# Designing a minibinder for eosinophil major basic protein 1

A tyrosine ends the target chain, at the tip of a strand that pairs with a strand of the starting binder. The target is the C-type lectin domain of guinea pig eosinophil granule major basic protein 1, and the binder has 87 residues. Nothing here comes from an assay: all structures and effects on binding are a model's predictions.

Target sequence: WVCQRCYRGNLASIHSFAFNYQVQCTSAGLNVAQVWIGGQLRGKGRCRRFVWVDRTVWNFAYWARGQPWGGRQRGRCVTLCARGGHWRRSHCGKRRPFVCTY

Starting binder: MEELSEEEIEEKIKEVLEEIEKEAKKIGKFPKKVSKDGNITFVIPLNEEHKEKLRKLFRKLRRLKKKSKKYGENPQVIVFFYDDDDN

Here is the predicted structure of the unmutated complex.
């Protein structure tokens, strides 16, 4: 399914604003609104946490206003929005462009 | 028996990257390659006809990067995959 189409690679993890900006700018150049990145919500209830699927440390986030928590739960996968570089949760089955690292 | 030197591994990585670029250029109406500050970026349209060849090339790239002292973690190869069905 969509979040794991990286042909032996992983969806990208993001650990700095600089790399976040590079992904944002490339996405904007492709004229796409949102791209999948490698963040995934795991666990249940109050034990839910985000991880990077490449198993690197979750040490940076750039969530959009009202994300990732709020009154509306929006799936277990994470998009990066081209218009601000901010992240949103989204249902993992949606078809979108995606970013892999190798 | 066949221990590759770091220089041989680096040369093989460059060859694989060239093959990936060549294959990507066959697929899309507007294939792109962008190099940034040590990271290598490809933009590759999704295409079922070329899927298996690209998969094999990325598998080889990953294997070679695991062997390399220089390329193991940096520079990263960043690939944007997108659907070009909106022709």
């Amino acid at each position: 399914w969509v979040c794991q189409r990286c042909y032996r690679g992983n969806l990208a993890s993001i650990h700095s604003f600089a790399f976040n900006y590079q992904v944002q700018c490339t996405s904007a150049g492709l004229n796409v609104a949102q791209v999948w990145i490698g963040g995934q919500l795991r666990g249940k209830g109050r034990c839910r946490r985000f991880v990077w699927v490449d198993r690197t440390v979750w040490n940076f986030a750039y969530w959009a206003r009202g994300q990732p928590w709020g009154g509306r739960q929006r799936g277990r996968c994470v998009t990066l929005c081209a218009r601000g570089g901010h992240w949103r949760r989204s249902h993992c089955g949606k078809r979108r462009p995606f970013v892999c690292t190798y | 028996m066949e221990e590759l030197s770091e220089e041989e591994i680096e040369e093989k990585i460059k060859e694989v990257l060239e093959e990936i670029e060549k294959e990507a250029k066959k697929i899309g109406k507007f294939p792109k390659k962008v190099s940034k500050d040590g990271n290598i970026t490809f933009v590759i349209p999704l295409n079922e006809e070329h899927k298996e060849k690209l998969r094999k090339l990325f598998r080889k790239l990953r294997r070679l990067k695991k062997k390399s002292k220089k390329y193991g973690e940096n520079p990263q190869v960043i690939v944007f995959f997108y659907d070009d069905d909106d022709n």

Each design modifies the baseline, the best binder so far. Residues belong to the binder unless marked as the target's.

## Design 1

What do R55N and F80Q do, given that Arg55 rests on target Tyr7 and Phe80 covers target Val23, Thr26, Leu30 and Val99?

Prediction: The design ranks far worse. Both new residues only graze the target, and Phe81 loses target Tyr7. Putting a polar amide on a largely hydrophobic patch is a likely cost.

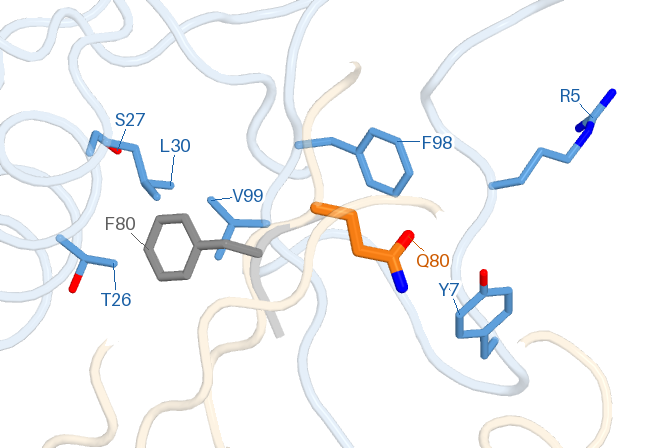
F80Q near target Thr26, Leu30 and Phe98, with the old side chain gray, the new one orange and target residues blue. Here and below, any dashes link polar atoms that lie close in one sampled model; the text follows the consensus of the predictions, so the two can differ.

## Design 2

How do I44V, H50K and R55Y fare? Of the old residues, only Arg55 holds a steady contact, with target Tyr7.

Prediction: The effect is negative. Tyr55 still meets target Tyr7, but Lys51, Leu54 and Phe58 all lose it, so the new ring may displace its neighbors on the binder's second helix.

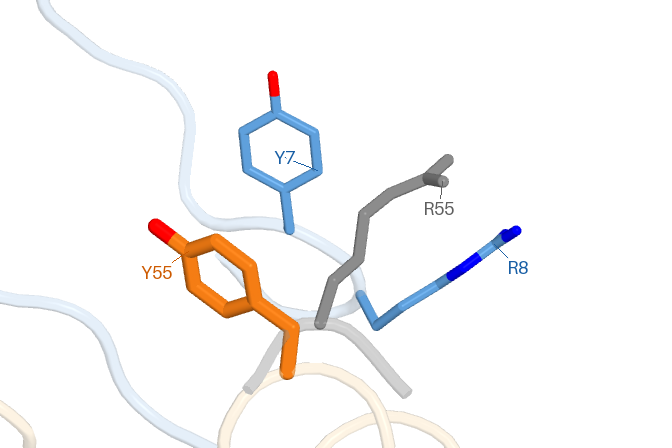
R55Y beside target Tyr7 and Arg8.

## Design 3

Pro31 has no steady contact, Lys51 touches target Tyr7, and Phe80 covers the hydrophobic patch. What follows from P31K, K51E and F80L?

Prediction: This ranks better and becomes the baseline. Lys31 hydrogen-bonds to the backbone of target Gly29, and Glu51 keeps the tyrosine contact. Leu80 nestles among target Thr26, Leu30, Val35, Pro97 and Phe98. Branched leucine may fit there better than a flat ring, though any of the changes could contribute.

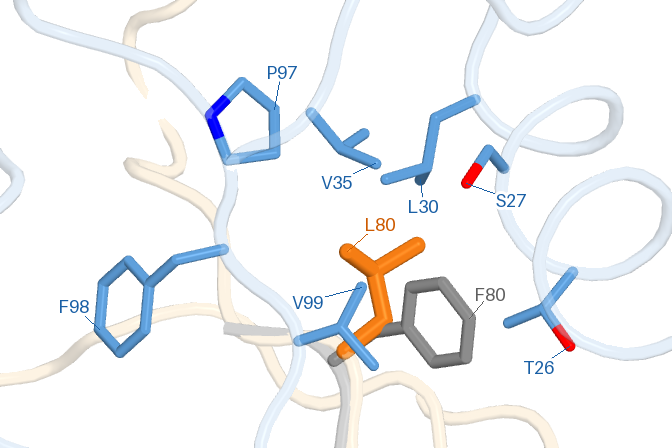
F80L among target Thr26, Leu30, Val35, Pro97 and Phe98.

## Design 4

What about K31R, R59K and F81V? Lys31 bonds to target Gly29, Arg59 touches target Arg8, and Phe81, on the binder's third strand, spans target Tyr7, Phe98 and Cys100.

Prediction: The effect is strongly negative. Arg31 and Lys59 keep their partners, but Val81 reaches only target Phe98, and Leu80 loses target Pro97 and Phe98. Valine is probably too short to replace the ring.

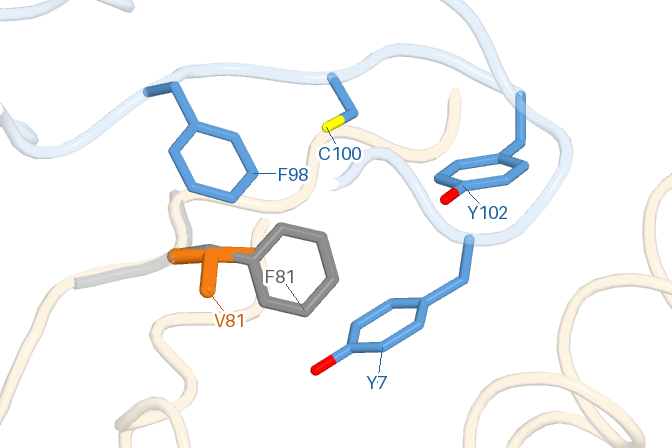
F81V with target Tyr7, Phe98 and Cys100.

## Design 5

Leu54 grazes target Tyr7, Arg59 touches target Arg8, and loop residue Gln76 brushes target Phe19 and Tyr102. Where do L54Y, R59W and Q76I lead?

Prediction: The design ranks worse. Tyr54 finds no steady partner, while Trp59 stays on target Arg8. The binder shifts, and Ile76 takes over Val77's backbone bond to target Tyr102, suggesting a less favorable strand alignment.

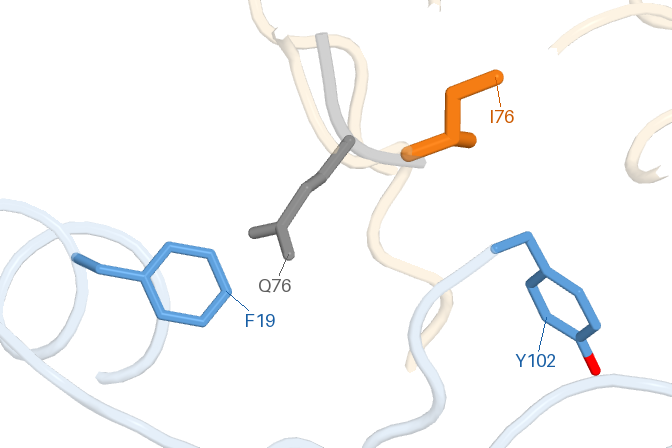
Q76I near target Phe19 and Tyr102.

## Design 6

What happens with K65L, F81I and Y82L? Lys65 lies against target Tyr102, Phe81 spans target Tyr7, Phe98 and Cys100, and Tyr82 covers target Leu30 and Pro97.

Prediction: Together they rank far worse. Leu65 loses contact, Ile81 misses target Tyr7, and Leu82 only skims target Pro97. Thinner packing across all three positions is the likely cause.

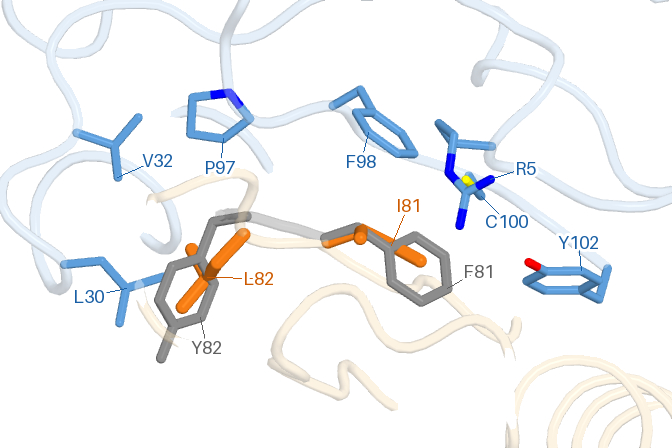
F81I and Y82L with target Leu30, Pro97, Phe98 and Cys100.

## Design 7

Ser35 brushes target Gln22, while Leu54 grazes target Tyr7 and Arg55 rests on it. What comes of S35A, L54Y and R55E?

Prediction: The effect is positive, and all three changes carry forward. Glu55 forms salt bridges with target Arg5 and Arg8, Tyr54 settles against target Tyr7, and Asp37 gains a hydrogen bond to target Gln22. Offering an acid to these arginines plausibly helps, although that change is not tested alone.

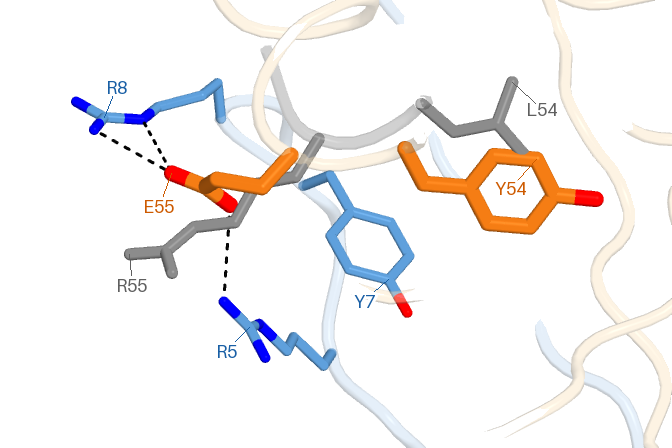
R55E and L54Y beside target Arg5, Tyr7 and Arg8.

## Design 8

How do K65L and L80F compare with the baseline, where Lys65 bonds to the backbone of target Tyr102 and Leu80 fills the hydrophobic patch?

Prediction: The pair ranks far worse. Leu65 again has no steady contact, and Phe80 picks up target Val23 and Val99 at the expense of target Ser27, Val35, Pro97 and Phe98. Either change could explain the drop.

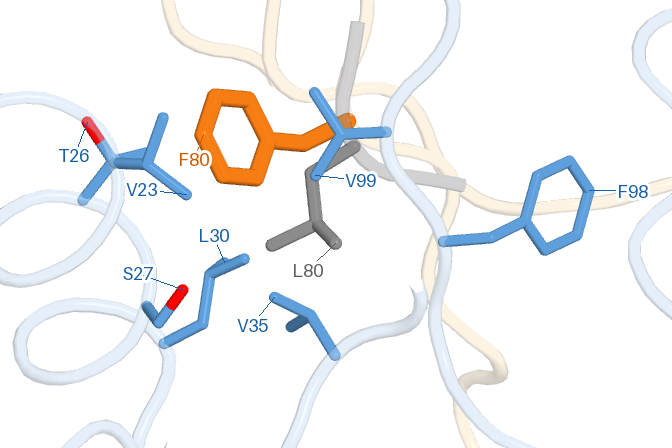
L80F among target Val23, Thr26, Leu30 and Val99.

## Design 9

Lys31 now only brushes target Gly29, Tyr54 touches target Tyr7, and Tyr82 covers target Leu30 and Pro97. What do K31D, Y54L and Y82M bring?

Prediction: A large negative effect results. Asp31 makes no steady contact, while Leu54 and Met82 retain their partners. Leu46 loses target Tyr7 and Leu80 loses target Val35 and Pro97, so the harm may be partly indirect.

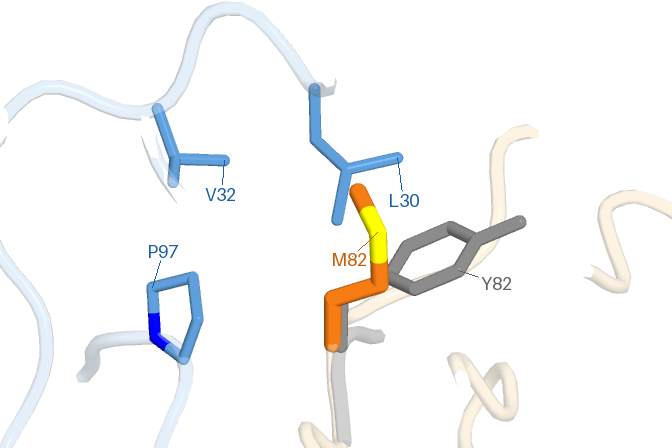
Y82M near target Leu30, Val32 and Pro97.

## Design 10

What if L46E, R62E and L80R come together? Leu46 touches target Tyr7 and Phe98, Arg62 bonds to the backbone of target Arg8, and Leu80 occupies the hydrophobic patch.

Prediction: The design ranks far worse, and the binder cannot be placed reliably, so its contacts are unknown. Forcing a charged arginine into a nonpolar site is one plausible cause.

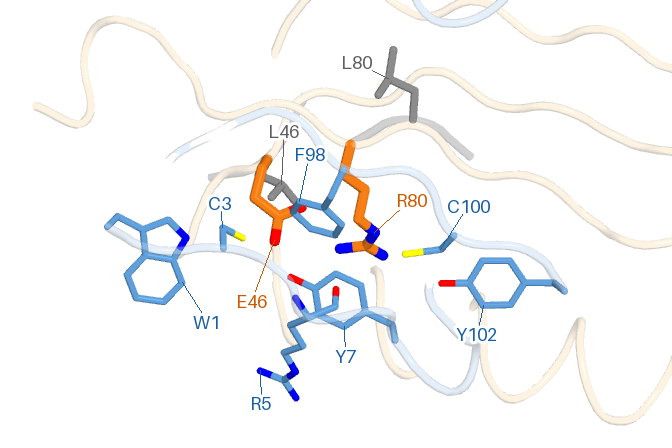
L80R and L46E, overlaid on the baseline's pose, with target Tyr7, Phe98 and Cys100.

## Design 11

Phe58 bridges target Tyr7 and Tyr102, Arg59 meets target Arg8, and Leu80 sits in its patch. How do F58M, R59Y and L80S fare?

Prediction: The effect is strongly negative. Met58 and Tyr59 preserve their packing partners, but Ser80 makes only glancing contacts. Small, polar serine probably leaves the patch underfilled.

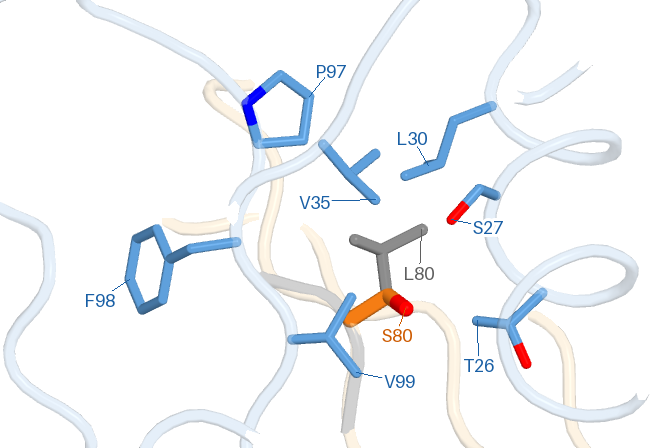
L80S among target Thr26, Leu30, Phe98 and Val99.

## Design 12

What results from L46E, I78L and V79M? Leu46 touches target Tyr7 and Phe98, Ile78 touches target Phe19, and Val79 pairs with target Cys100 while leaning on target Tyr102.

Prediction: This combination ranks worse. Glu46 hydrogen-bonds to target Tyr7, Leu78 adds target Gln22 and Val99, and Met79 keeps valine's contacts. However, Asp37 and Asn39 lose hydrogen bonds to target Gln22, as does Arg62 to target Arg8, which may outweigh the gains.

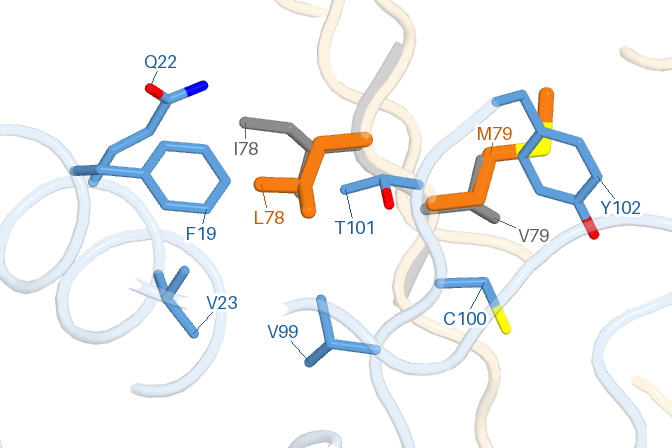
I78L and V79M with target Phe19, Gln22, Cys100 and Tyr102.

## Design 13

Glu51 forms a salt bridge with target Arg5 and touches target Tyr7, and Arg59 lies against the like-charged target Arg8. What do E51F and R59Y do?

Prediction: Their effect is negative. Both rings pack against the same partners, but the salt bridge is gone. Relieving the repulsion at position 59 apparently brings too little in return.

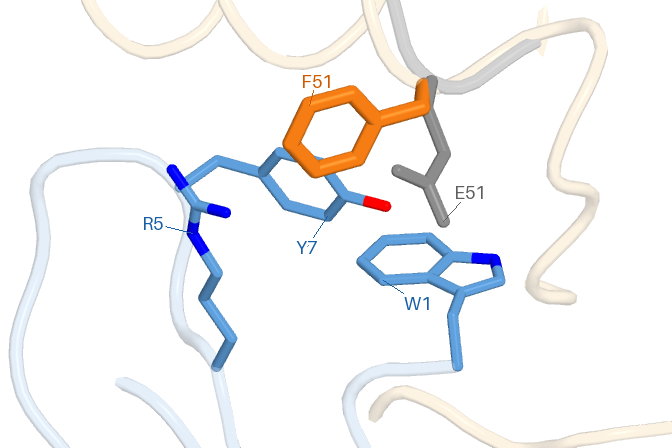
E51F near target Trp1, Arg5 and Tyr7.

## Design 14

How do A35L, D37N and I78V rank, when Ala35 grazes target Gln22, Asp37 hydrogen-bonds to it, and Ile78 touches target Phe19?

Prediction: They rank about the same, and the baseline stays. Leu35 packs against target Gln22 while Asn37 loses the bond, perhaps an even trade. Val78 still reaches target Phe19.

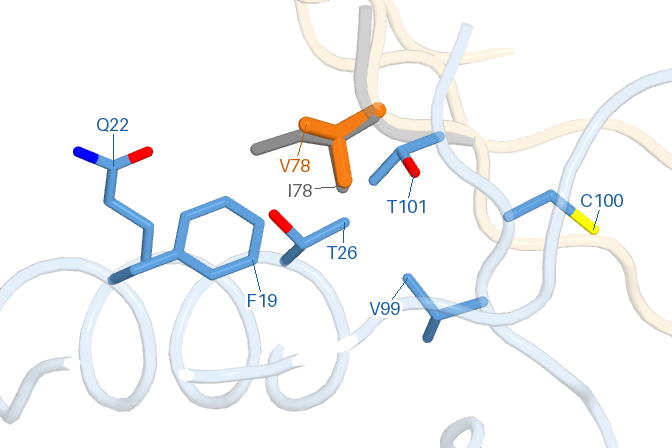
I78V with target Phe19, Gln22 and Val99.

## Design 15

Asp37 bonds to target Gln22, Phe42 skims target Thr26, and Lys65 bonds to target Tyr102. What follows from D37Q, F42S and K65W?

Prediction: The result ranks far worse. Both hydrogen bonds disappear, although Trp65 still touches the tyrosine. The binder shifts, and Glu55 loses its bridge to target Arg5. Removing Phe42 might also loosen the binder's own fold.

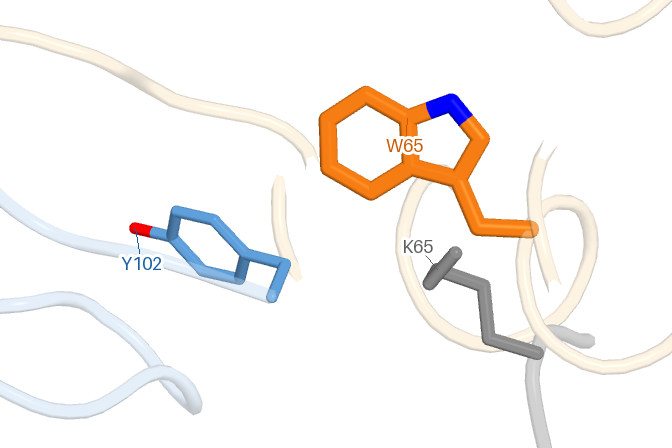
K65W beside target Tyr102.

## Design 16

What about L46E with S68A? Leu46, on the second strand, touches target Tyr7 and Phe98, and Ser68 has no steady contact.

Prediction: The effect is positive, making this the baseline. Glu46 hydrogen-bonds to target Tyr7 while still touching target Phe98, and Ala68 stays off the interface. That bond may offset losing the salt bridges to target Arg5 and Lys65's bond to target Tyr102. Designs 10 and 12 also contain L46E, so the accompanying changes evidently matter.

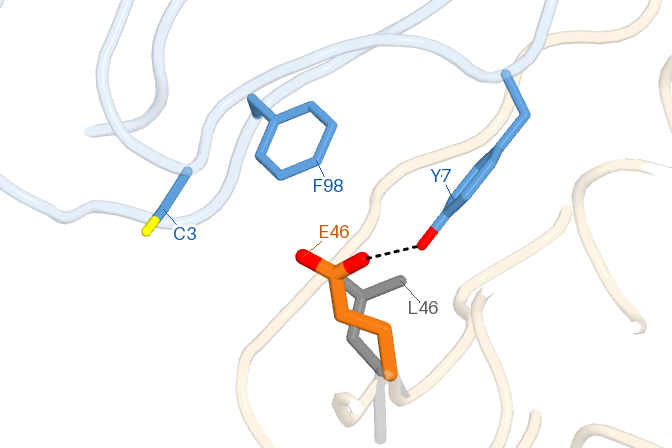
L46E near target Cys3, Tyr7 and Phe98.

## Design 17

Arg62 touches target Arg8, Val77 pairs with target Tyr102, and Phe81 spans target Tyr7, Phe98 and Cys100. Where do R62K, V77S and F81Y lead?

Prediction: The design ranks far worse. Those contacts survive and Tyr81 adds a hydrogen bond to target Tyr102, so contacts do not explain the drop. Burying new hydroxyl groups may be costly.

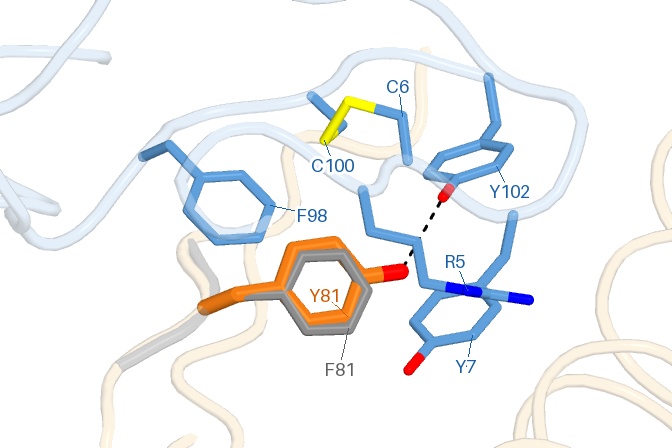
F81Y among target Tyr7, Phe98, Cys100 and Tyr102.

## Design 18

What happens with R63K and K67L, at two helix positions without steady target contact?

Prediction: The effect is strongly negative, and no reliable binding arrangement emerges. The interface offers no explanation, though a disturbance of the binder's fold is possible.

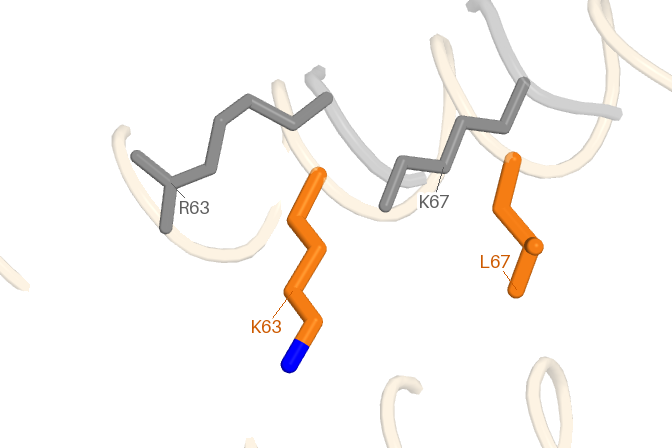
R63K and K67L, overlaid on the baseline's pose, with no target residue near enough to draw.

## Design 19

Glu46 bonds to target Tyr7, Glu51 now only grazes it, and Pro75 brushes target Tyr102. How do E46L, E51A and P75S fare?

Prediction: The effect is roughly neutral, so the baseline stands. Leu46 rests on target Tyr7 and Phe98, while Ala51 and Ser75 remain marginal. Packing at position 46 may substitute for the hydrogen bond here.

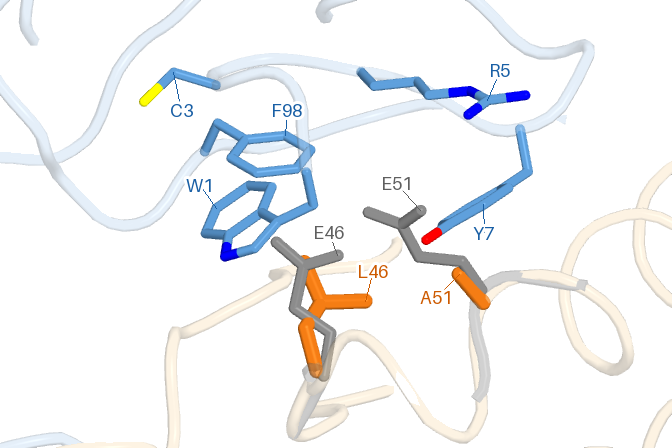
E46L and E51A with target Arg5, Tyr7 and Phe98.

## What does this target want from a binder?

Design 16 is the best overall, ranking far better than the start with a confidently predicted interface. It carries P31K, S35A, L46E, K51E, L54Y, R55E, S68A and F80L.

Final binder: MEELSEEEIEEKIKEVLEEIEKEAKKIGKFKKKVAKDGNITFVIPENEEHEEKYEKLFRKLRRLKKKAKKYGENPQVIVLFYDDDDN

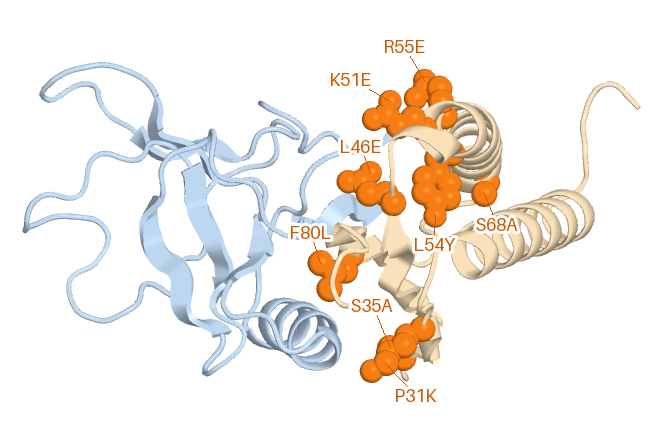
The final complex, with the target pale blue, the binder pale orange and side chains that differ from the start as orange spheres.

The predictions favor a binder strand paired with the target's last strand, with Val77, Val79 and Phe81 making backbone bonds to target Tyr102, Cys100 and Phe98. Along it, they favor leucine at 80 for the hydrophobic patch around target Leu30, phenylalanine at 81 to reach target Tyr7, and tyrosine at 82 over target Pro97. Asp83 adds a salt bridge to target Arg95.

On the second helix, they favor aromatic rings at 54 and 58 against target Tyr7, an acid at 55 facing target Arg8, and lysine at 65 along target Tyr102. At the edges, Lys31 hydrogen-bonds to target Gly29, and Asp37 and Asn39 to target Gln22. Position 46 appears to accept glutamate or leucine, and position 78 isoleucine or valine.

The predictions disfavor polar or charged residues at 80, smaller or hydroxyl-bearing replacements at 81, hydrophobic replacements at 65, and changes that shift the strand pairing. Even positions outside the interface, such as 63 and 67, need care. Because every design combines changes, these preferences for single positions remain inferences.